# Shaping a minibinder against a bacterial transposase-family protein

The target is a bacterial protein annotated as "transposase and inactivated derivatives", and the sequence here may be a single domain of it.

Target sequence: MNIFYLDPDPIRCAIFHGNKHVVKMILEYSQLLCAAHHLCDNVLCDDERAVLYKCTHQNHPCAVWVRGSKSHYDWLYRLFIALCDEYTHRYGKVHLTDQKLRHILLNCPISTDTPFIAPPQVMPDEYQGDDTVDAYRTYYRCGKADILAYTNRPTPDWL

Starting binder, 63 residues: SELELEYEEARELFKEMFEDFMLYEMGMGDREEVAEMFDSLVEGMSAEELNELFNRFLDMLDF

The predicted pose of the binder on its target:
């Protein structure tokens, strides 16, 4: 489980996700947001809570980061909806997770509002570094190059 | 991956993601054939078996 912090702007971050990650990370990022709803404030009605994905890794560093501040949850939600829009741009359809959760996950269950910090670096140590964007871009360039493809989207200039 | 869904939801989501992978990443040009391939692949699976296969598929997308 990674939050691929490829740009500080969530819209640009989404555009930089390779095709396989667009498909996978819509689901994975929604699971992180759902976990926050299970563990934090109850801001949903019963029908909304009933459709949330179950949380199975509440102690993962990324899951801890998401619920650590309203600013973290809100940033990841913006990435999630941008990635859902990117899926629709690339493939011409609406992801099932998008249909299910886009409006529900808008409701942030975290009231603590500490200043934003970059997501955890959980990639292999050899790609880690002082700047989280540079670390994840290096991971893409050096560790993921063989799986990256971009449909209806230019390849990022930093690859 | 550690997704666990009810059978019908897991099947529906997995099928959509499998079809997208086969059509757009692998270049298979026939959605109906890919849909039948999926239905055959998961035929007779329990919810536990289906979720296990789905999690392996999700892991493969990151290789």
């Amino acid at each position: 489980m990674n939050i691929f912090y490829l740009d500080p702007d969530p819209i640009r971050c989404a555009i930089f996700h390779g095709n396989k990650h667009v498909v996978k990370m819509i689901l994975e990022y929604s699971q992180l947001l759902c976990a926050a709803h299970h563990l934090c404030d109850n801001v949903l009605c019963d029908d909304e809570r009933a459709v949330l994905y179950k949380c199975t890794h509440q102690n993962h560093p990324c899951a801890v980061w998401v619920r650590g501040s309203k600013s973290h949850y809100d940033w990841l939600y913006r990435l999630f909806i941008a990635l859902c829009d990117e899926y629709t741009h690339r493939y011409g359809k609406v992801h099932l997770t998008d249909q299910k959760l886009r409006h529900i996950l808008l409701n942030c269950p975290i009231s603590t509002d500490t200043p934003f910090i970059a997501p955890p670096q959980v990639m292999p140590d050899e790609y880690q570094g002082d700047d989280t964007v540079d670390a994840y871009r290096t991971y893409y360039r050096c560790g993921k190059a063989d799986i990256l493809a971009y449909t209806n989207r230019p390849t990022p200039d930093w690859l | 991956s550690e997704l666990e869904l009810e059978y019908e939801e897991a099947r529906e989501l997995f099928k959509e993601m499998f079809e997208d992978f086969m059509l757009y990443e692998m270049g298979m040009g026939d959605r109906e054939e890919v849909a039948e391939m999926f239905d055959s692949l998961v035929e007779g699976m329990s919810a536990e078996e289906l979720n296990e296969l789905f999690n392996r598929f999700l892991d493969m997308l990151d290789f």

The site on the target spans helices and loops. It mixes nonpolar side chains (Val23, Leu27, Leu96) with tyrosines (Tyr53, Tyr87, Tyr91) and many lysines, including Lys20, Lys24, Lys93, Lys100 and Lys144.

Binding has not been measured, and every structure and outcome here is a computational prediction. Each trial edits the parent, meaning the best design so far, and is compared with it. Edits are carried forward only when the variant becomes the new parent.

## The binder's first and third helices

Q: In trial 1, E12K reverses the charge of binder Glu12, which rests against target Leu96. What happens?

A: Predicted binding is about the same, so the parent stays. Lys12 still meets Leu96, probably because either side chain can offer its hydrocarbon stem.

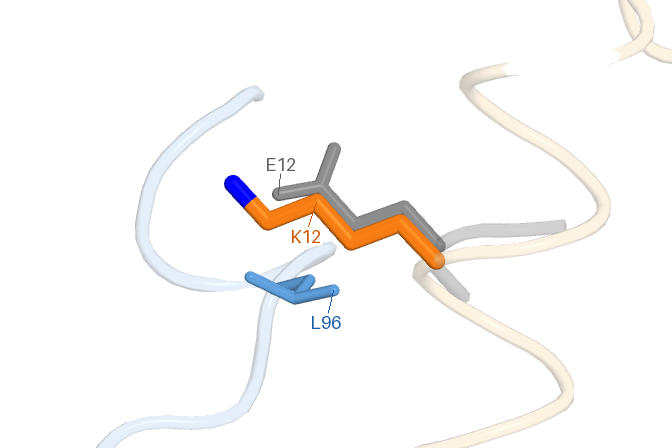
E12K beside target Leu96, with the old side chain in gray, the new one in orange and the target in blue. Here and below, any dashes link polar atoms that lie close in one sampled model; the discussion ignores those that don't recur across predictions.

Q: Trial 2 combines E16D, E25R and L61P. Binder Glu16 forms a salt bridge with target Lys93 and a hydrogen bond to the Leu96 backbone, Glu25 contacts target Asn19 and Lys20, and Leu61 lies against target Lys24. How does the variant fare?

A: It is predicted to impair binding severely and is discarded. No reliable placement emerges. A shortened side chain, a positive charge near Lys20 and a proline in a helix are all plausible causes.

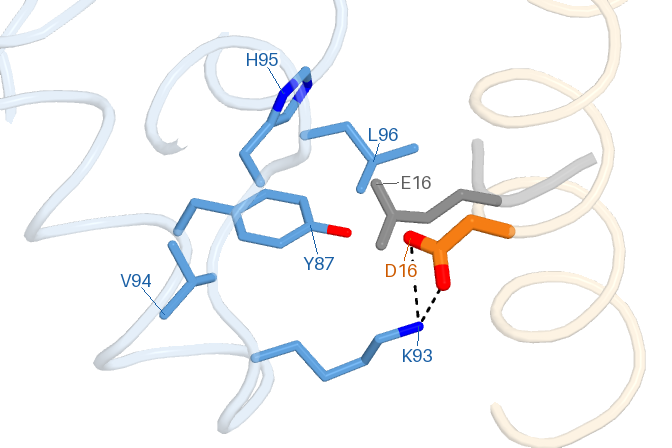
E16D near target Tyr87, Lys93 and Leu96.

Q: Binder Phe54, in the third helix, only grazes target Leu27. What does F54T do in trial 3?

A: This edit is predicted to impair binding greatly, and Phe54 stays. The variant cannot be placed with confidence. So faint a contact does not explain the loss; the ring may instead support the binder's own fold.

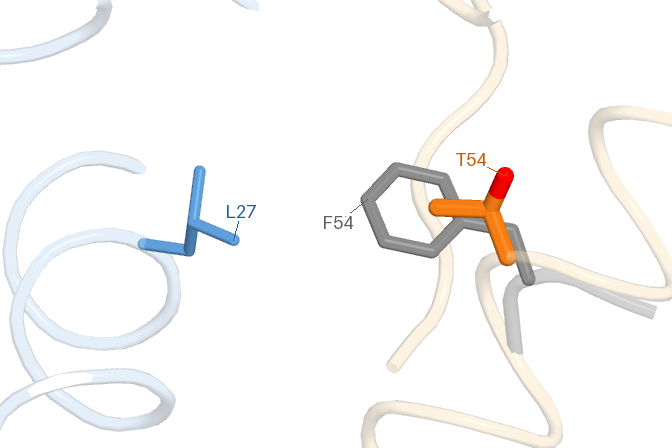
F54T with target Leu27.

Q: Trial 4 makes F21G, L58F and D59T. Binder Phe21 leans on target Lys20, Leu58 touches target Leu27 and hydrogen-bonds through its backbone to Lys24, and Asp59 brushes that same lysine. What follows?

A: Predicted binding is heavily impaired, and the edits are dropped. The binder's position becomes uncertain. Glycine could loosen the first helix or phenylalanine could crowd Leu27, but the effects cannot be separated.

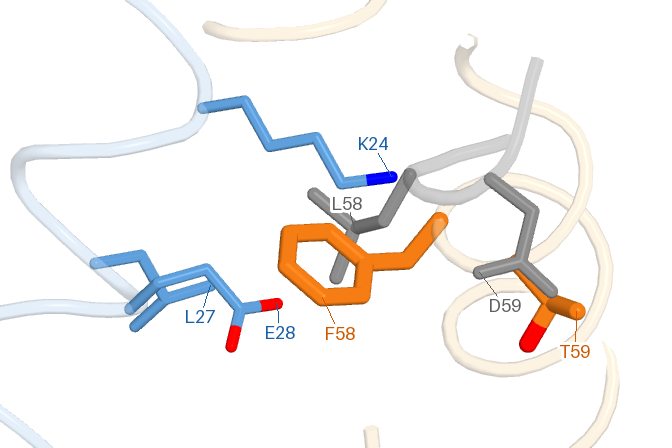
L58F and D59T beside target Lys24, Leu27 and Glu28.

Q: Trial 5 makes only F21Q, replacing the binder ring that lies against target Lys20. What is the effect?

A: The edit is predicted to improve binding and enters the parent. Gln21 hardly reaches Lys20, while binder Leu3 gains contact with target Tyr53. A polar amide may suit the surroundings of a lysine better than a large nonpolar ring, though the local contacts do not explain the gain.

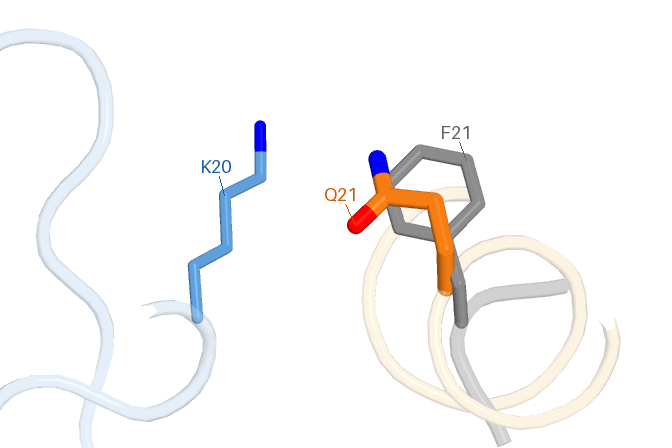
F21Q next to target Lys20.

## The chain ends and the patch around target Tyr87

Q: Trial 6 brings L3M, E16L and F63I. Binder Leu3 contacts target Leu27, Gln31 and Tyr53, Glu16 hydrogen-bonds to the backbone of target Leu96, and Phe63 skims target Ile147. What results?

A: Together they are predicted to impair binding sharply, and none is kept. The model finds no dependable arrangement. Leucine's side chain cannot replace Glu16's hydrogen bond, which is one possible cause among the three edits.

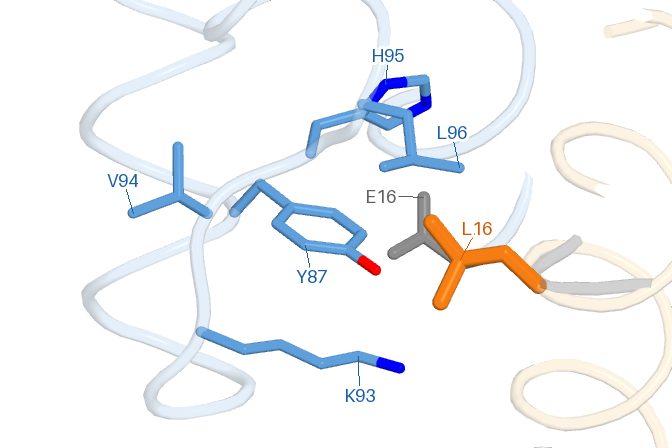
E16L near target Tyr87, Lys93 and Leu96, with the variant overlaid on the parent's pose.

Q: Binder Asp20 hydrogen-bonds to target Tyr87 and pairs with the charge of target Lys93. How does D20T fare in trial 7?

A: It is predicted to improve binding and is carried forward. Thr20 hydrogen-bonds to Tyr87 and Lys93 and nestles against them and target Tyr91. Binder Tyr24 also gains a hydrogen bond to the Tyr91 backbone. Threonine offers a hydroxyl and a methyl group, which may fit these tyrosines better than a carboxylate does.

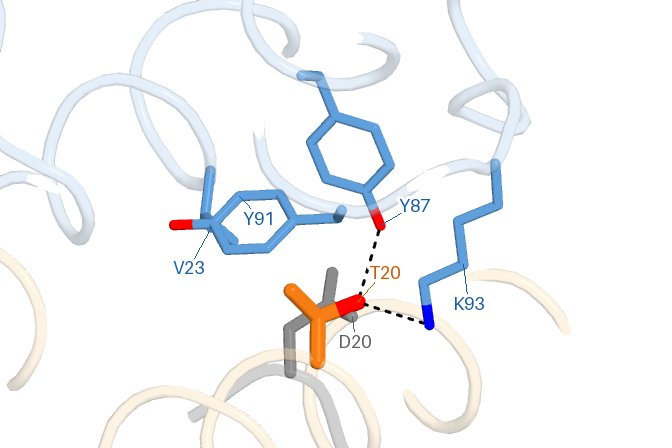
D20T among target Val23, Tyr87, Tyr91 and Lys93.

Q: Trial 8 pairs Q21E with D62N. Binder Gln21 lightly touches target Lys20, while Asp62 hydrogen-bonds to target His21 and forms salt bridges with target Lys24 and Lys144. What does moving the negative charge do?

A: Modelled binding is greatly impaired, so the parent stands. Glu21 makes a salt bridge to Lys20, but Asn62 keeps only faint contact with His21 and Lys144. The new pairing probably cannot repay what is lost at position 62, although neither edit is isolated here.

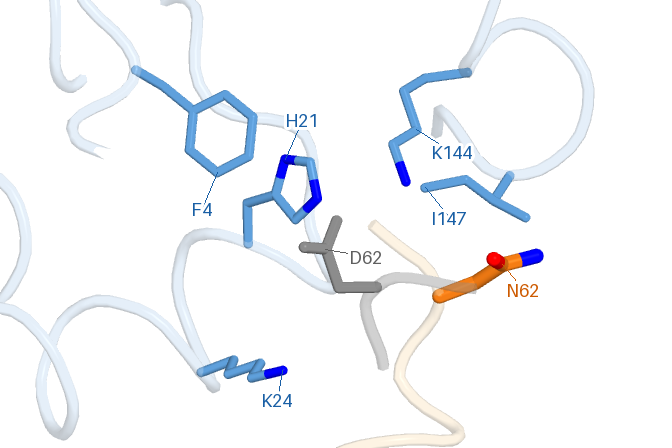
D62N with target His21, Lys24 and Lys144.

Q: Trial 9 makes E16Q and M26E. Binder Glu16 now hydrogen-bonds to target Tyr87, forms a salt bridge with Lys93 and touches Leu96; binder Met26 has no lasting target contact. What is expected?

A: The pair is predicted to improve binding, and both edits join the parent. Gln16 hydrogen-bonds to the backbone of target Val94 and Leu96 and lies against His95 and Leu96, while Glu26 stays off the interface. An amide can both donate and accept hydrogen bonds, which likely suits exposed backbone, but M26E may contribute too.

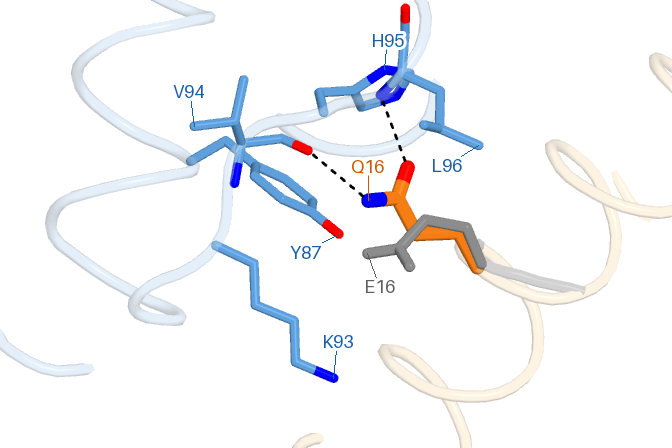
E16Q beside target Val94, His95 and Leu96.

## The N-terminal loop and the surface around target Leu27

Q: Binder Ser1 makes no consistent contact in this parent. What comes of S1L in trial 10?

A: Predicted binding is essentially unchanged, and Ser1 remains. Leu1 reaches target Met1, Gln31, Leu32 and His57. These contacts bring no clear benefit, perhaps because pinning down a mobile chain end has its own cost.

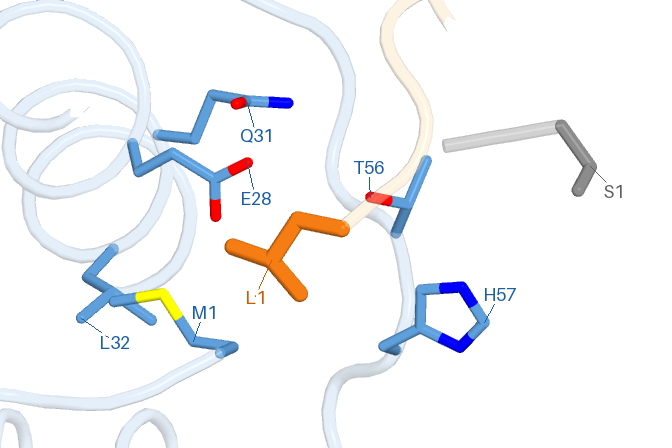
S1L near target Met1, Gln31, Leu32 and His57, with the parent overlaid on the new pose.

Q: Trial 11 combines E4D and F54N. Binder Glu4 just reaches target Lys54, and binder Phe54 just reaches target Leu27. How does this compare with the parent?

A: It is predicted to impair binding and is set aside. Asp4 forms a salt bridge with target Lys54, while Asn54 has no stable target contact. As with F54T, losing the ring may weaken the binder's internal packing, though this trial alone cannot assign the loss.

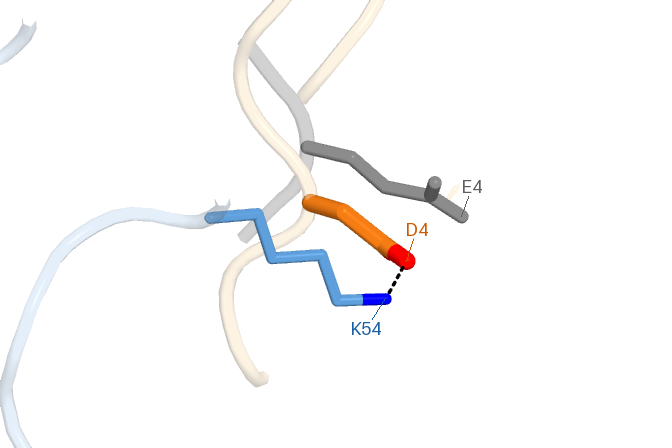
E4D beside target Lys54.

Q: Binder Leu3 sits against target Leu27 and Tyr53. What does L3Y do in trial 12?

A: Tyrosine is predicted to impair binding strongly and is not kept. Tyr3 finds no persistent contact with the target. Its hydroxyl may be hard to accommodate on this largely nonpolar patch.

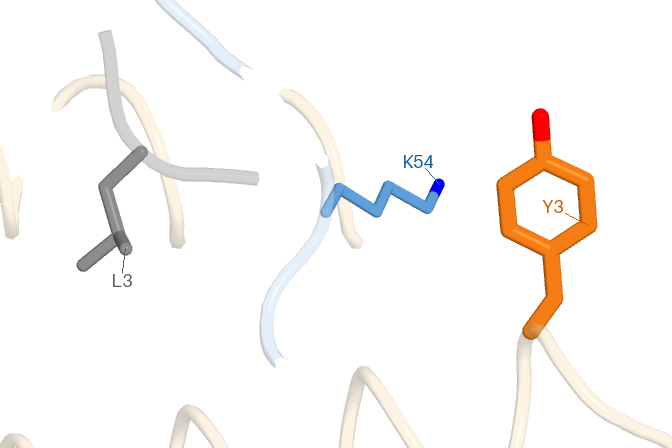
L3Y with target Lys54, the parent being superposed on the new pose.

Q: Trial 13 replaces the same leucine, next to target Leu27 and Tyr53, with a small residue: L3S. What happens?

A: Computed binding is severely impaired, and Leu3 stays. Ser3 does not engage the target, although binder Phe54 gains contact with Leu27. Since a large and a small hydroxyl-bearing residue both lose contact, the position seems to need a substantial nonpolar group.

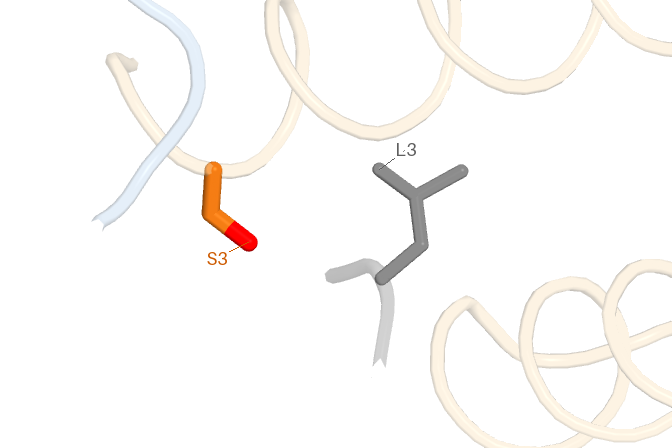
L3S, with the parent superposed on the new pose.

## The first helix and the C-terminal tail

Q: Trial 14 makes E9M and L13F. Binder Glu9 forms a salt bridge with target Lys100, and Leu13 rests on target Leu27. What is the outcome?

A: The edits are predicted to impair binding drastically and are rejected. No trustworthy complex emerges. Methionine cannot keep the charge pairing, and phenylalanine may be too bulky at position 13; either could be responsible.

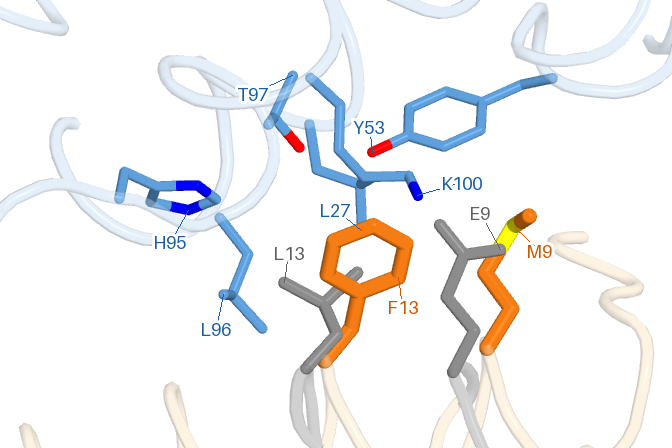
L13F and E9M near target Leu27, Tyr53, Leu96 and Lys100.

Q: Binder Met17 lies against target Val23 and Leu27. How does M17A fare in trial 15?

A: It is predicted to improve binding, giving a new parent. Ala17 only brushes Val23, but binder Gln16 gains contact with target Tyr87, and binder Glu4 with target Lys54. Removing a long side chain may let the surrounding interface settle, and alanine also favors a helix.

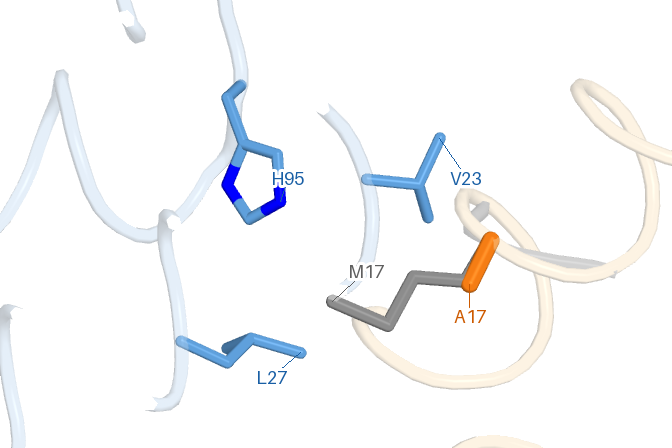
M17A facing target Val23, Leu27 and His95.

Q: Trial 16 makes E9H, where binder Glu9 lies along target Lys100 and forms a salt bridge with it. What changes?

A: Histidine is predicted to impair binding by a wide margin, so Glu9 is retained. His9 hydrogen-bonds to Lys100 and touches target Tyr53, but the salt bridge is gone. The negative charge appears to matter, a reading that also fits the variant containing E9M.

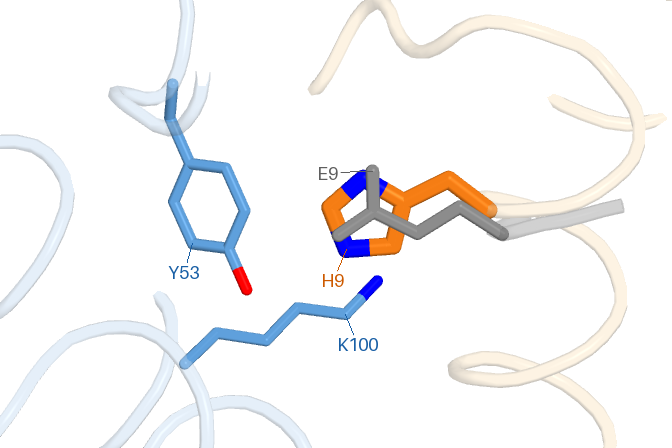
E9H with target Tyr53 and Lys100.

Q: Binder Asp62 hydrogen-bonds to target His21 and pairs with target Lys24 and Lys144. What does D62L do in trial 17?

A: Predicted binding is greatly impaired, and the edit is dropped. Leu62 still touches Lys24 and keeps a backbone hydrogen bond to Lys144, but loses the salt bridges and the bond to His21. Binder Asp59 pairs with Lys24 instead. Alongside trial 8, this suggests that the site needs a carboxylate at position 62 itself.

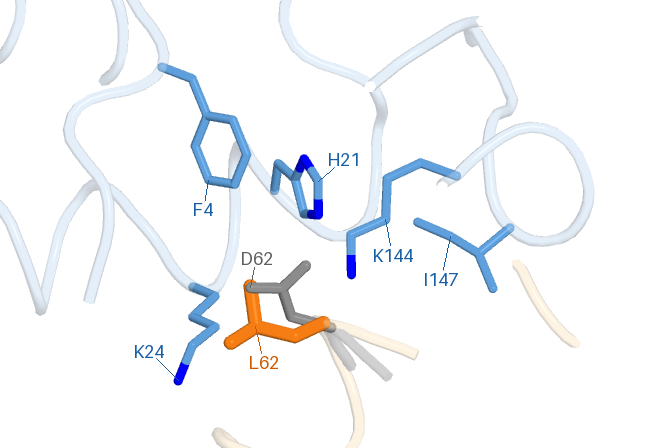
D62L among target His21, Lys24 and Lys144.

## The loop beside target Tyr53 and Lys54

Q: Trial 18 combines L3F, L5F and E12A. Binder Leu3 contacts target Leu27, Gln31 and Tyr53, Leu5 also meets that tyrosine, and Glu12 now only grazes target Leu96. What results?

A: The set is predicted to improve binding, and all three edits are carried forward. Phe3 lies across target Leu27, Glu28 and Gln31, Phe5 rests on Tyr53, and Ala12 stays marginal. Binder Ser1 and Glu2 gain hydrogen bonds to target Glu28 and Thr56, respectively. Phenylalanine may supply a broad nonpolar face without tyrosine's hydroxyl, but no single edit can take the credit.

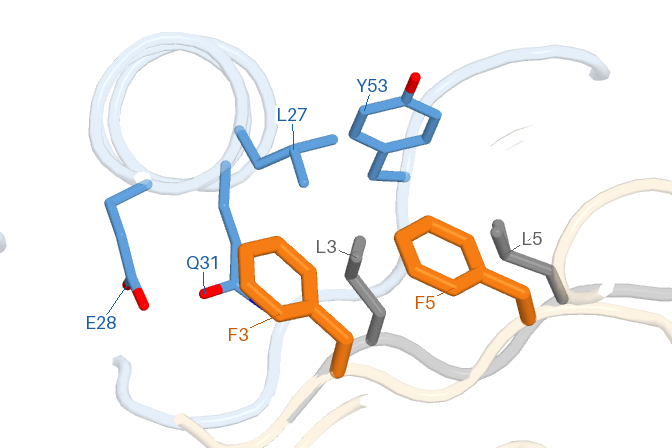
L3F and L5F with target Leu27, Glu28, Gln31 and Tyr53.

Q: Binder Glu4 now forms a salt bridge with target Lys54. What does E4D do on its own in trial 19?

A: Predicted binding holds about level, and the parent is kept. The shorter Asp4 scarcely reaches the lysine, so this salt bridge seems to add little. That also points to F54N as the likelier cause in trial 11, although the parents differ.

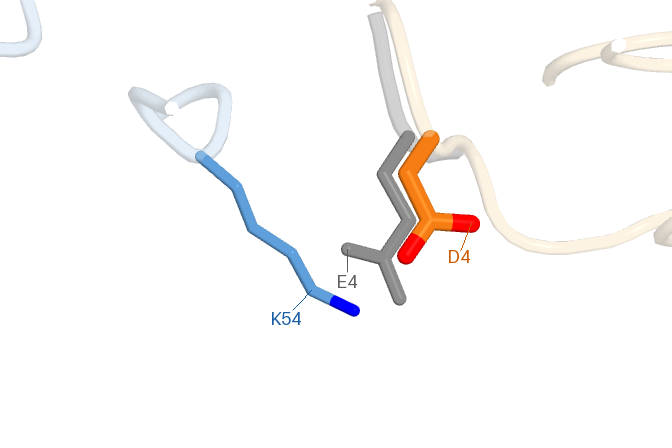
E4D next to target Lys54.

## The whole interface

The best design comes from trial 18 and is predicted to bind far better than the starting one. It carries L3F, L5F, E12A, E16Q, M17A, D20T, F21Q and M26E.

Final sequence: SEFEFEYEEARALFKQAFETQMLYEEGMGDREEVAEMFDSLVEGMSAEELNELFNRFLDMLDF

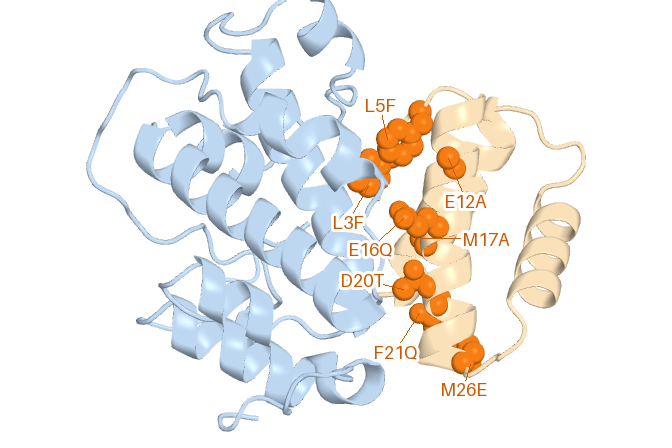
The final complex, with the target in pale blue, the binder in pale orange and side chains that differ from the start as orange spheres.

The predictions favor a binder that covers target Leu27 and Tyr53 with nonpolar side chains: phenylalanine or leucine at binder positions 3 and 5, supported by Leu13 and Leu58. They also favor acidic anchors, with binder Glu9 facing target Lys100 and binder Asp62 meeting target His21, Lys24 and Lys144.

Along the first helix, they prefer small or neutral polar residues: alanine at 17, threonine at 20 against target Tyr87 and Tyr91, and glutamine at 21. Glutamine at 16 suits the backbone of target Val94 and Leu96, though its predicted benefit is seen only together with M26E.

They disfavor serine or tyrosine at binder position 3, loss of the negative charge at 9 or 62, and small polar replacements for binder Phe54, however slight its contact looks. Extra contacts alone, such as those of leucine at position 1, are no guarantee of better predicted binding.